The binder covered a surface of rhodocoxin, from Pseudomonadota, in which a short helix placed a methionine and a cysteine among several acidic side chains. The surrounding loops contributed leucines, a stretch rich in cysteine and serine, and the two glutamates that end the chain.

Target sequence: MPGVTVILREGEAVAVEAEIGVSMMEAIRNAGIDEVVALCGGSCSCATCHVFVEEGAEALPEMGADEADMLECSLYRQPNSRLSCQLPVTAATAGLVVRIAPEE

The starting design was a helical minibinder of 93 residues: QPKMTLERAKEILKKVIKRNEEKSSPEEAEKIFSEELKKKYEKKAERKLPEHKKEEIYKELIEIAKEGTKSPAMRPMMINLAINLARLIVKNQ

A model of the two together, with the target as the first chain:
């Protein structure tokens, strides 16, 4: 299971063992991290799964148009912003480091 | 970074509302969207409302969210999105 580092809003880094085939959002939630909320189930209708990719972005798919639109609405959008529901867990995502965006 | 305009904000908001209605079931949203979370979004939306000028931008976007969101469980989140869009427009003024 690829290991991912999740940095919480208060700054704590948590090691997450992520199951291949789920989204990064699902992996974070399955680890018991409540700071990510899955209100829209990954339909790009909310930004509750917004994260900043600190390391490992090269392993991630290109940002889709719906994701880009949703991030355009965020007060906290950064160049490394992604919606974690749009990030598949694969073997290539081992060592990914993400930081949970501030609550909107 | 392109600045948010009212016309772009309305376009995005309507697209997101429609996408949410098409992809999410009311039953699934209800299971995820607890009463505590719903209350938090309602309270957060109230705190974000401005006391100043440019109230028309907020009113128009909030009305689109309220009128366009058929699911009561999702309506507070769509209103919060509308407020965030309005804040982006005002920030660029």
């Amino acid at each position: 299971m690829p290991g991912v580092t999740v940095i919480l809003r208060e700054g704590e880094a948590v090691a997450v063992e992520a199951e291949i085939g789920v989204s990064m959002m699902e992996a974070i939630r399955n680890a018991g991290i409540d700071e990510v909320v899955a209100l829209c189930g990954g339909s790009c209708s909310c930004a509750t799964c917004h994260v900043f990719v600190e390391e490992g972005a090269e392993a991630l798919p290109e940002m889709g148009a719906d994701e880009a639109d949703m991030l355009e609405c965020s007060l906290y959008r950064q160049p490394n912003s992604r919606l974690s529901c749009q990030l598949p867990v694969t073997a290539a995502t081992a060592g990914l480091v993400v930081r949970i965006a501030p609550e909107e | 970074q392109p600045k948010m305009t009212l016309e772009r904000a309305k376009e995005i908001l309507k697209k997101v509302i429609k996408r949410n209605e098409e992809k999410s079931s009311p039953e699934e949203a209800e299971k995820i969207f607890s009463e505590e979370l719903k209350k938090k979004y309602e309270k957060k939306a109230e705190r974000k409302l401005p006391e100043h000028k440019k109230e028309e931008i907020y009113k128009e976007l909030i009305e689109i969210a309220k009128e366009g969101t058929k699911s009561p469980a999702m309506r507070p989140m769509m209103i919060n999105l509308a407020i965030n869009l309005a804040r982006l427009i005002v920030k660029n003024q």

All structures and binding outcomes described here were computed predictions, and none was measured experimentally. In the starting model, the binder's first helix lay along target Asp66, Asp69 and Glu72, its second and third helices gathered around target Leu39, and its fifth covered target Met70, Cys73 and Leu75. Each variant was compared with its parent, the best design at that point.

M4S was predicted to be strongly deleterious. Met4, in the loop before the binder's first helix, had rested against target Glu72, whereas the variant could not be placed reliably on the target. Serine may have been too short and polar to cover the aliphatic part of the glutamate.

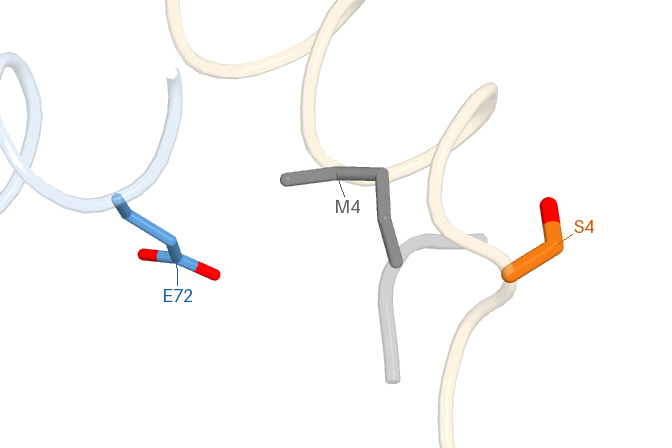
M4S overlaid on the parent's pose near target Glu72, with the old side chain in gray, the new one in orange and the target in blue. Only one of the repeated predictions is pictured each time, with dashes for its possible hydrogen bonds; the description keeps to bonds found in a majority of the models.

I12F underperformed in silico. Ile12, on the binder's first helix, had fitted against target Glu72 and Cys73. Phenylalanine gave no dependable binding arrangement, perhaps because its ring was too bulky for the space between the helices.

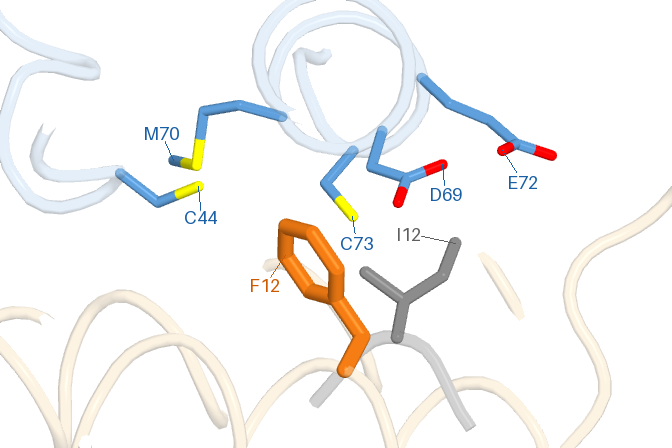
I12F with target Asp69, Met70, Glu72 and Cys73.

I12P was also predicted to be deleterious. Proline kept the contact with target Glu72 but lost Cys73. Binder Arg8 and Lys15 lost their salt bridges to target Asp69, while binder Arg19 gained one. Proline lacks the backbone hydrogen needed for regular helical hydrogen bonding, so these shifts may reflect a distorted helix.

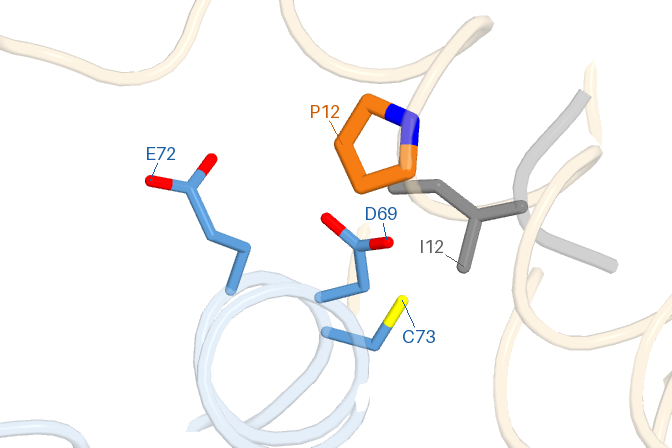
I12P with target Asp69, Glu72 and Cys73.

The double change R19N+K44Y underperformed the parent in silico. Arg19, on the binder's first helix, had formed a salt bridge with target Asp66 and hydrogen bonds to the backbone of target Ser43 and Cys44. Lys44, on the binder's third helix, had bonded to the backbone of target Glu104. The variant's position on the target was uncertain, and the effects of the two changes could not be separated.

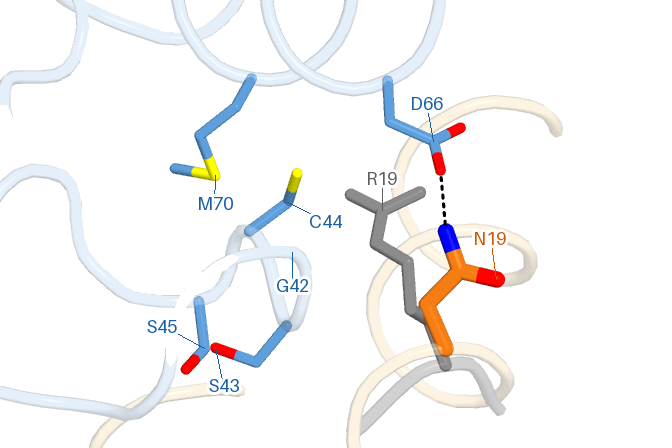
R19N with target Ser43, Cys44, Ser45 and Asp66.

On its own, R19E was predicted to be deleterious. The arginine's salt bridge and hydrogen bonds gave way to a negative charge near target Asp66, making repulsion a likely cause. A new bridge from binder Lys15 to that aspartate apparently did not compensate.

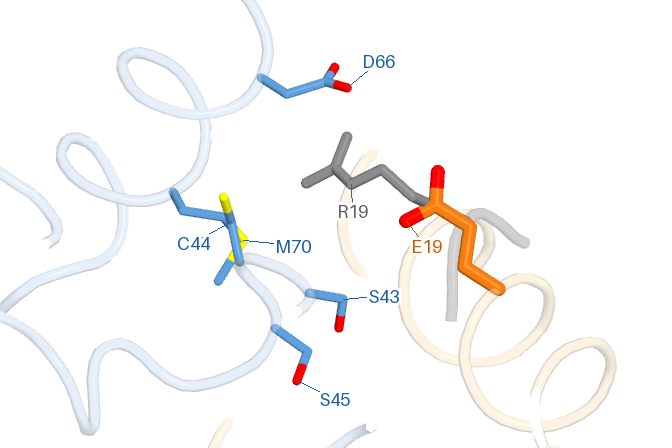
R19E with target Ser43, Cys44 and Asp66.

R19D likewise underperformed in silico. No reliable complex was obtained, but the result was consistent with a carboxylate being poorly suited to the neighborhood of target Asp66.

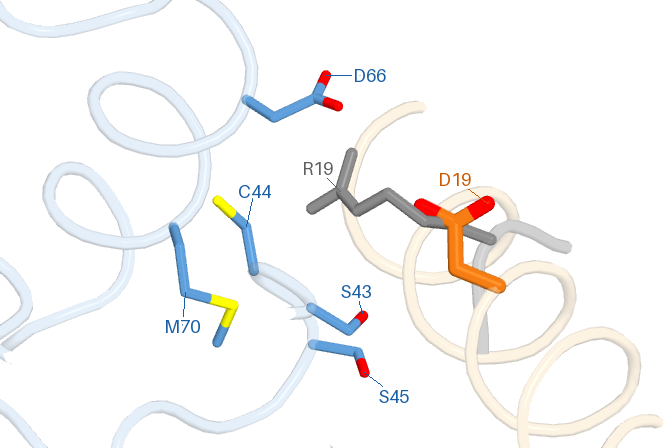
R19D with target Ser43, Cys44 and Asp66.

For I12H+K44R, the predicted effect was deleterious. The model was too uncertain to show what replaced the contacts with target Glu72, Cys73 and Glu104. Arginine preserved the charge at binder position 44, so the polar ring at position 12 was the more plausible cause, although neither change was tested alone.

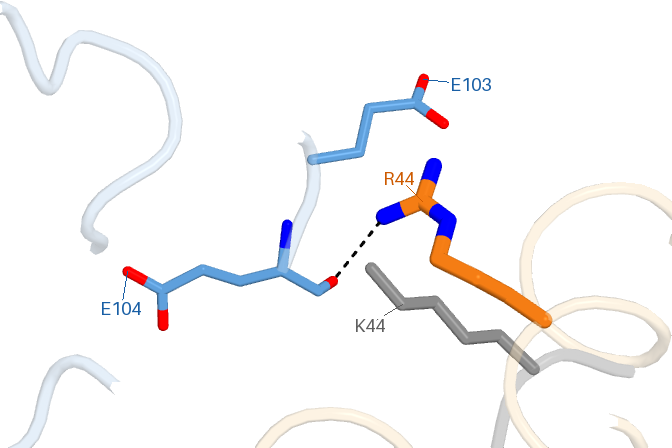
K44R with target Glu103 and Glu104.

N84K was predicted to be neutral and was not retained. Asn84, on the binder's fifth helix, had formed a hydrogen bond with target Glu104, whereas lysine only grazed that residue and target Cys73. A positive charge near the acidic end of the target thus yielded no salt bridge, and losing the hydrogen bond had no evident net cost.

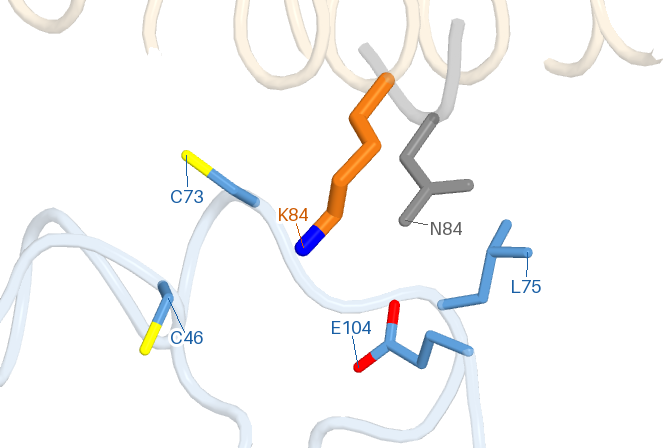
N84K with target Cys73, Leu75 and Glu104.

R19L+K44Q matched the parent in silico and was not carried forward. Binder Leu19 gave up the arginine's polar contacts and lay against target Ser45, while binder Gln44 kept the hydrogen bond to the backbone of target Glu104. Binder Asn20 also gained a bond to the backbone of target Ser45. The salt bridge at position 19 was therefore dispensable in this combination, possibly because the new contacts and leucine's preference for helices offset its loss.

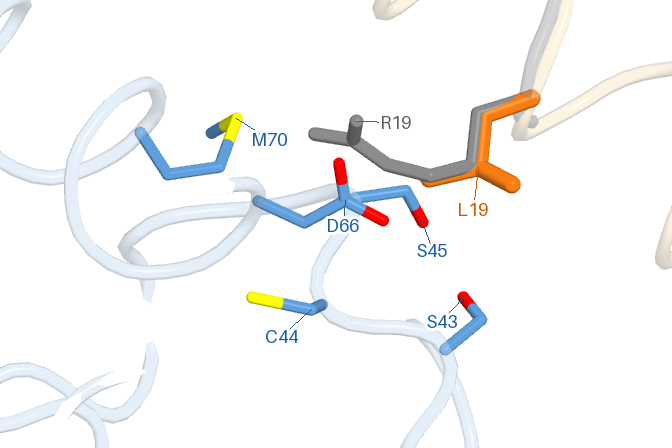
R19L with target Ser43, Cys44, Ser45 and Asp66.

The prediction for N20V+M78L was neutral, leaving the parent unchanged. Binder Asn20 had rested on target Ser45, which valine scarcely reached. Binder Met78 had only brushed the same serine, and leucine made no consistent contact. Neither original contact appeared to contribute much.

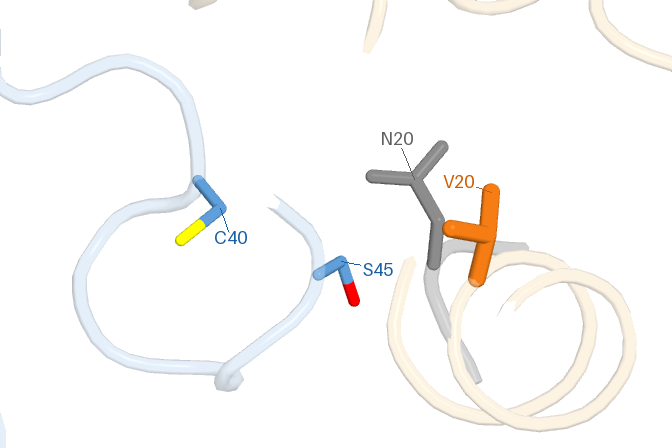
N20V with target Cys40 and Ser45.

K15R+N20A outperformed the starting design in silico and became the parent. Binder Arg15 kept the salt bridge that lysine had made with target Asp69, while binder Ala20 retained only marginal contact with target Ser45. Elsewhere on the first helix, Ile12 and Val16 came against target Asp69 and Arg19 gained a bridge to it. In exchange, binder Arg8 lost its bridge to that aspartate, and Ile12 and Val16 parted from target Cys73 and Ser45, respectively. Arginine's broader charged group and the small, helix-favoring alanine may have let the helix settle differently, but neither could be credited alone.

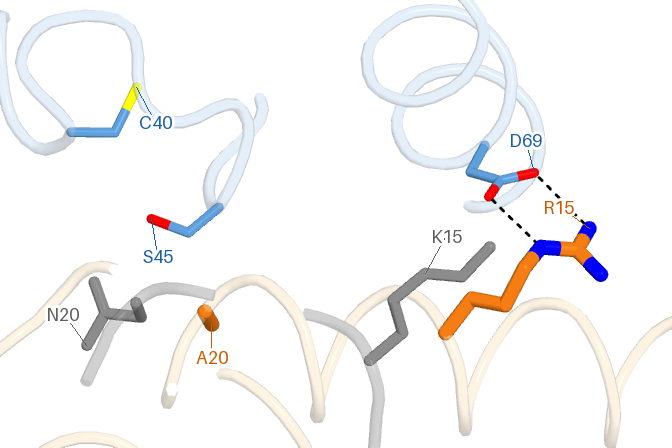
K15R+N20A with target Cys40, Ser45 and Asp69.

Against this parent, L81V+N84G was predicted to be deleterious. Binder Val81 still met target Met70 and Cys73, as leucine had. Binder Asn84, however, had by now been lying against target Leu75 and hydrogen bonding to both Glu104 and the Cys73 backbone, and glycine kept only a glancing contact with Cys73. The bridge from binder Lys40 to target Glu103 also disappeared. Lost contacts or a less stable fifth helix could explain the result, since both new residues favor helices less than those they replaced.

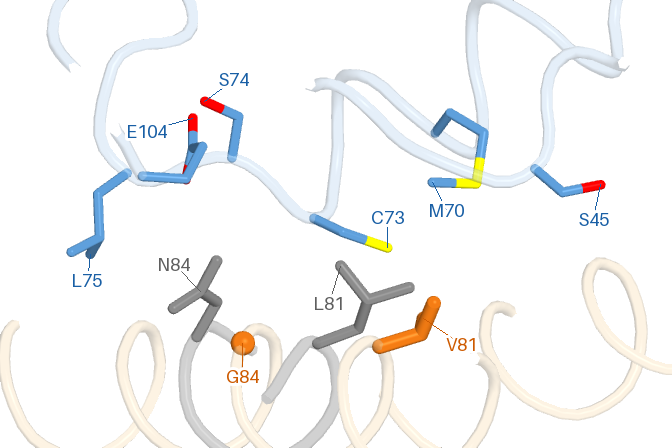
L81V+N84G with target Met70, Cys73, Leu75 and Glu104.

I32V was predicted to be neutral. Ile32, on the binder's second helix, had sat against target Leu39, and valine preserved this hydrophobic contact with one carbon fewer.

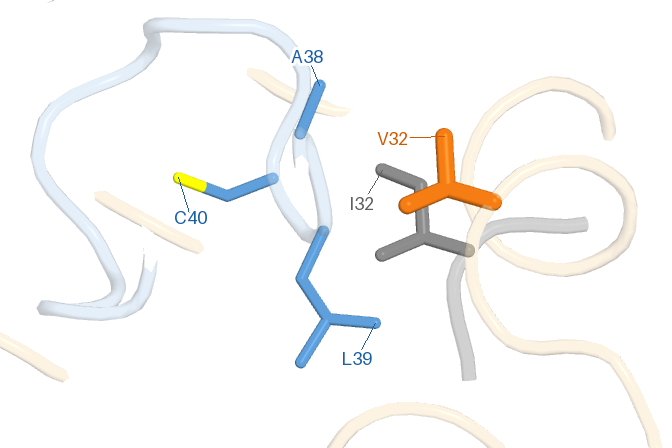
I32V with target Ala38, Leu39 and Cys40.

I32Y also performed on a par with the parent in silico, so isoleucine was kept. Tyrosine made little contact with target Leu39. Binder Phe33, Leu37 and Tyr41 also surrounded that leucine, which may explain why position 32 accepted both a smaller and a larger residue.

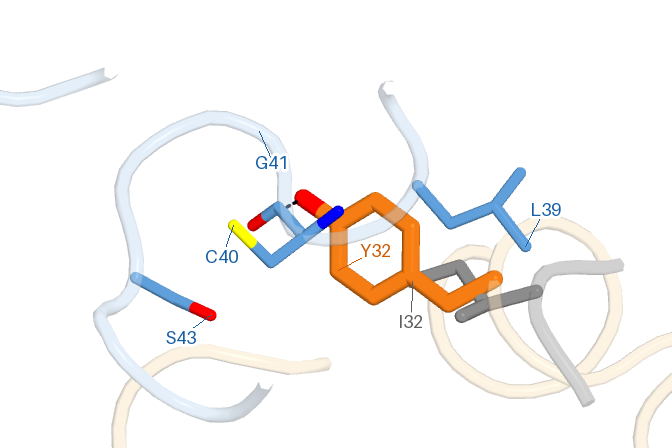
I32Y with target Leu39, Cys40, Gly41 and Ser43.

M4D underperformed in silico by a wide margin. Binder Met4 had lain against target Glu72, and with aspartate no trustworthy complex emerged. Charge repulsion may have contributed, but uncharged serine had also been very costly, pointing to the loss of methionine's long nonpolar side chain as the shared cause.

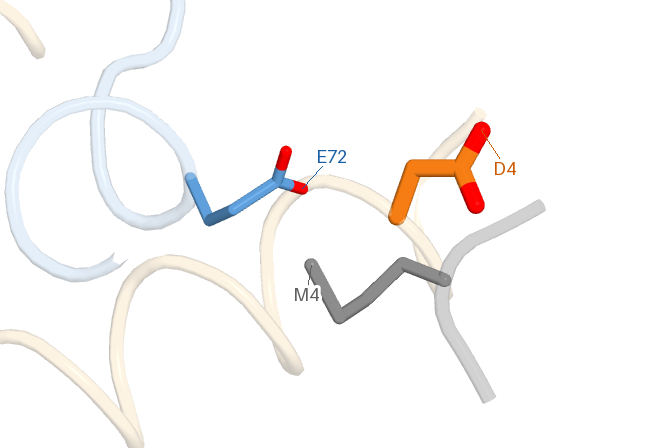
M4D overlaid on the parent's pose near target Glu72.

I89V was predicted to be beneficial and was carried forward. Neither isoleucine nor valine at this position on the binder's fifth helix made a persistent contact with rhodocoxin, so the contacts did not explain the gain. An effect on the binder's own packing was possible.

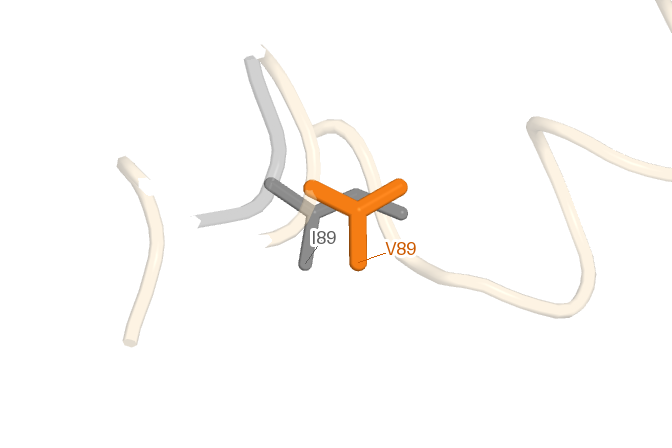
I89V, with no target residue near enough to be drawn.

L85Q underperformed the new parent in silico. Like leucine, glutamine at this fifth-helix position touched target Cys73, but neighboring binder Leu81 lost its contact with that cysteine. A polar amide probably suited this nonpolar patch less well, since burying it without hydrogen-bond partners is costly.

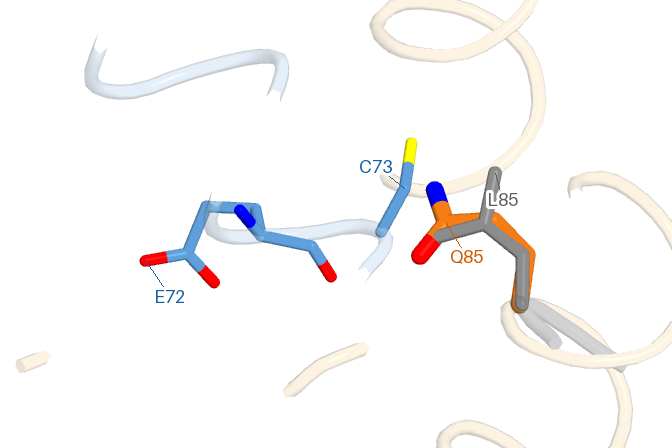
L85Q with target Glu72 and Cys73.

S24I was predicted to be beneficial and was retained. Ser24, in the loop after the binder's first helix, had only skimmed target Ser43, whereas isoleucine packed against target Cys40. The larger hydrophobic side chain appeared to extend the interface onto the cysteine-rich loop.

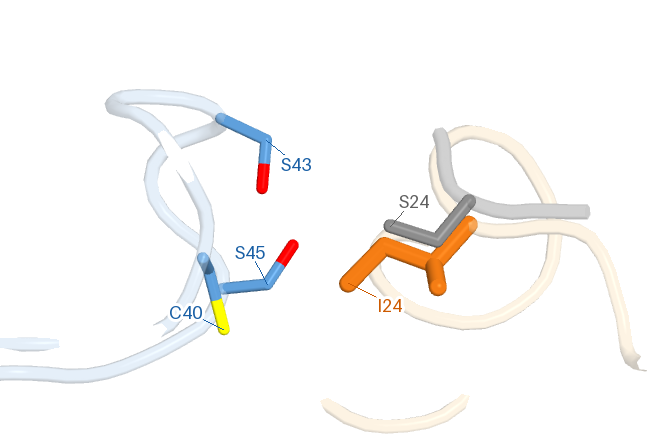
S24I with target Cys40, Ser43 and Ser45.

The best design of the series carried K15R+N20A+S24I+I89V. It far outperformed the starting design in silico, and its interface was modelled with confidence.

Final sequence: QPKMTLERAKEILKRVIKRAEEKISPEEAEKIFSEELKKKYEKKAERKLPEHKKEEIYKELIEIAKEGTKSPAMRPMMINLAINLARLVVKNQ

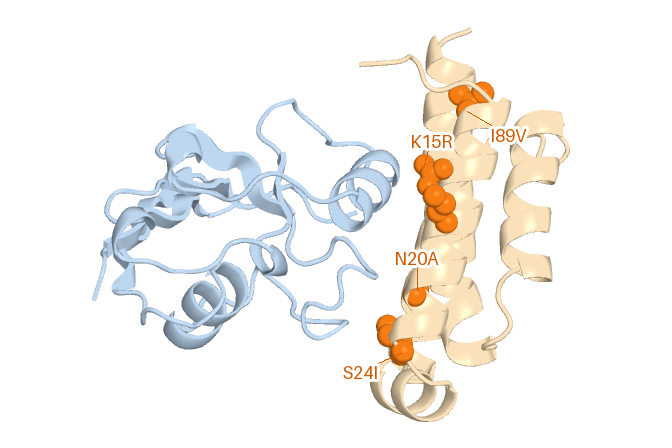
The final complex, with rhodocoxin in pale blue, the binder in pale orange and the side chains that differ from the starting design as orange spheres.

Taken together, the predictions favored a binder that met rhodocoxin's acidic residues with positive charge and its nonpolar patches with hydrophobic side chains. In the final model, binder Arg8, Arg15, Arg19 and Lys23 formed salt bridges along target Asp66, Asp69 and Glu72, while binder Lys40 and Lys44 paired with target Glu103. Not every charge was required, since leucine at binder position 19 was tolerated alongside glutamine at 44. Nonpolar contact came from binder Ile12 and Val16 on the target helix, from binder Leu81, Leu85 and Leu88 across target Met70, Cys73 and Leu75, and from the cluster around target Leu39, within which position 32 was permissive.

On the binder, the predictions also favored arginine at 15 together with alanine at 20, isoleucine at 24 to reach target Cys40, and valine at 89, away from the interface. They strongly favored methionine at 4 over a short polar or acidic residue, even though it was not among the final model's contacts. The other changes to avoid were an acidic side chain at 19, a bulky ring or proline at 12, a polar amide at 85, and the joint shortening of 81 and 84.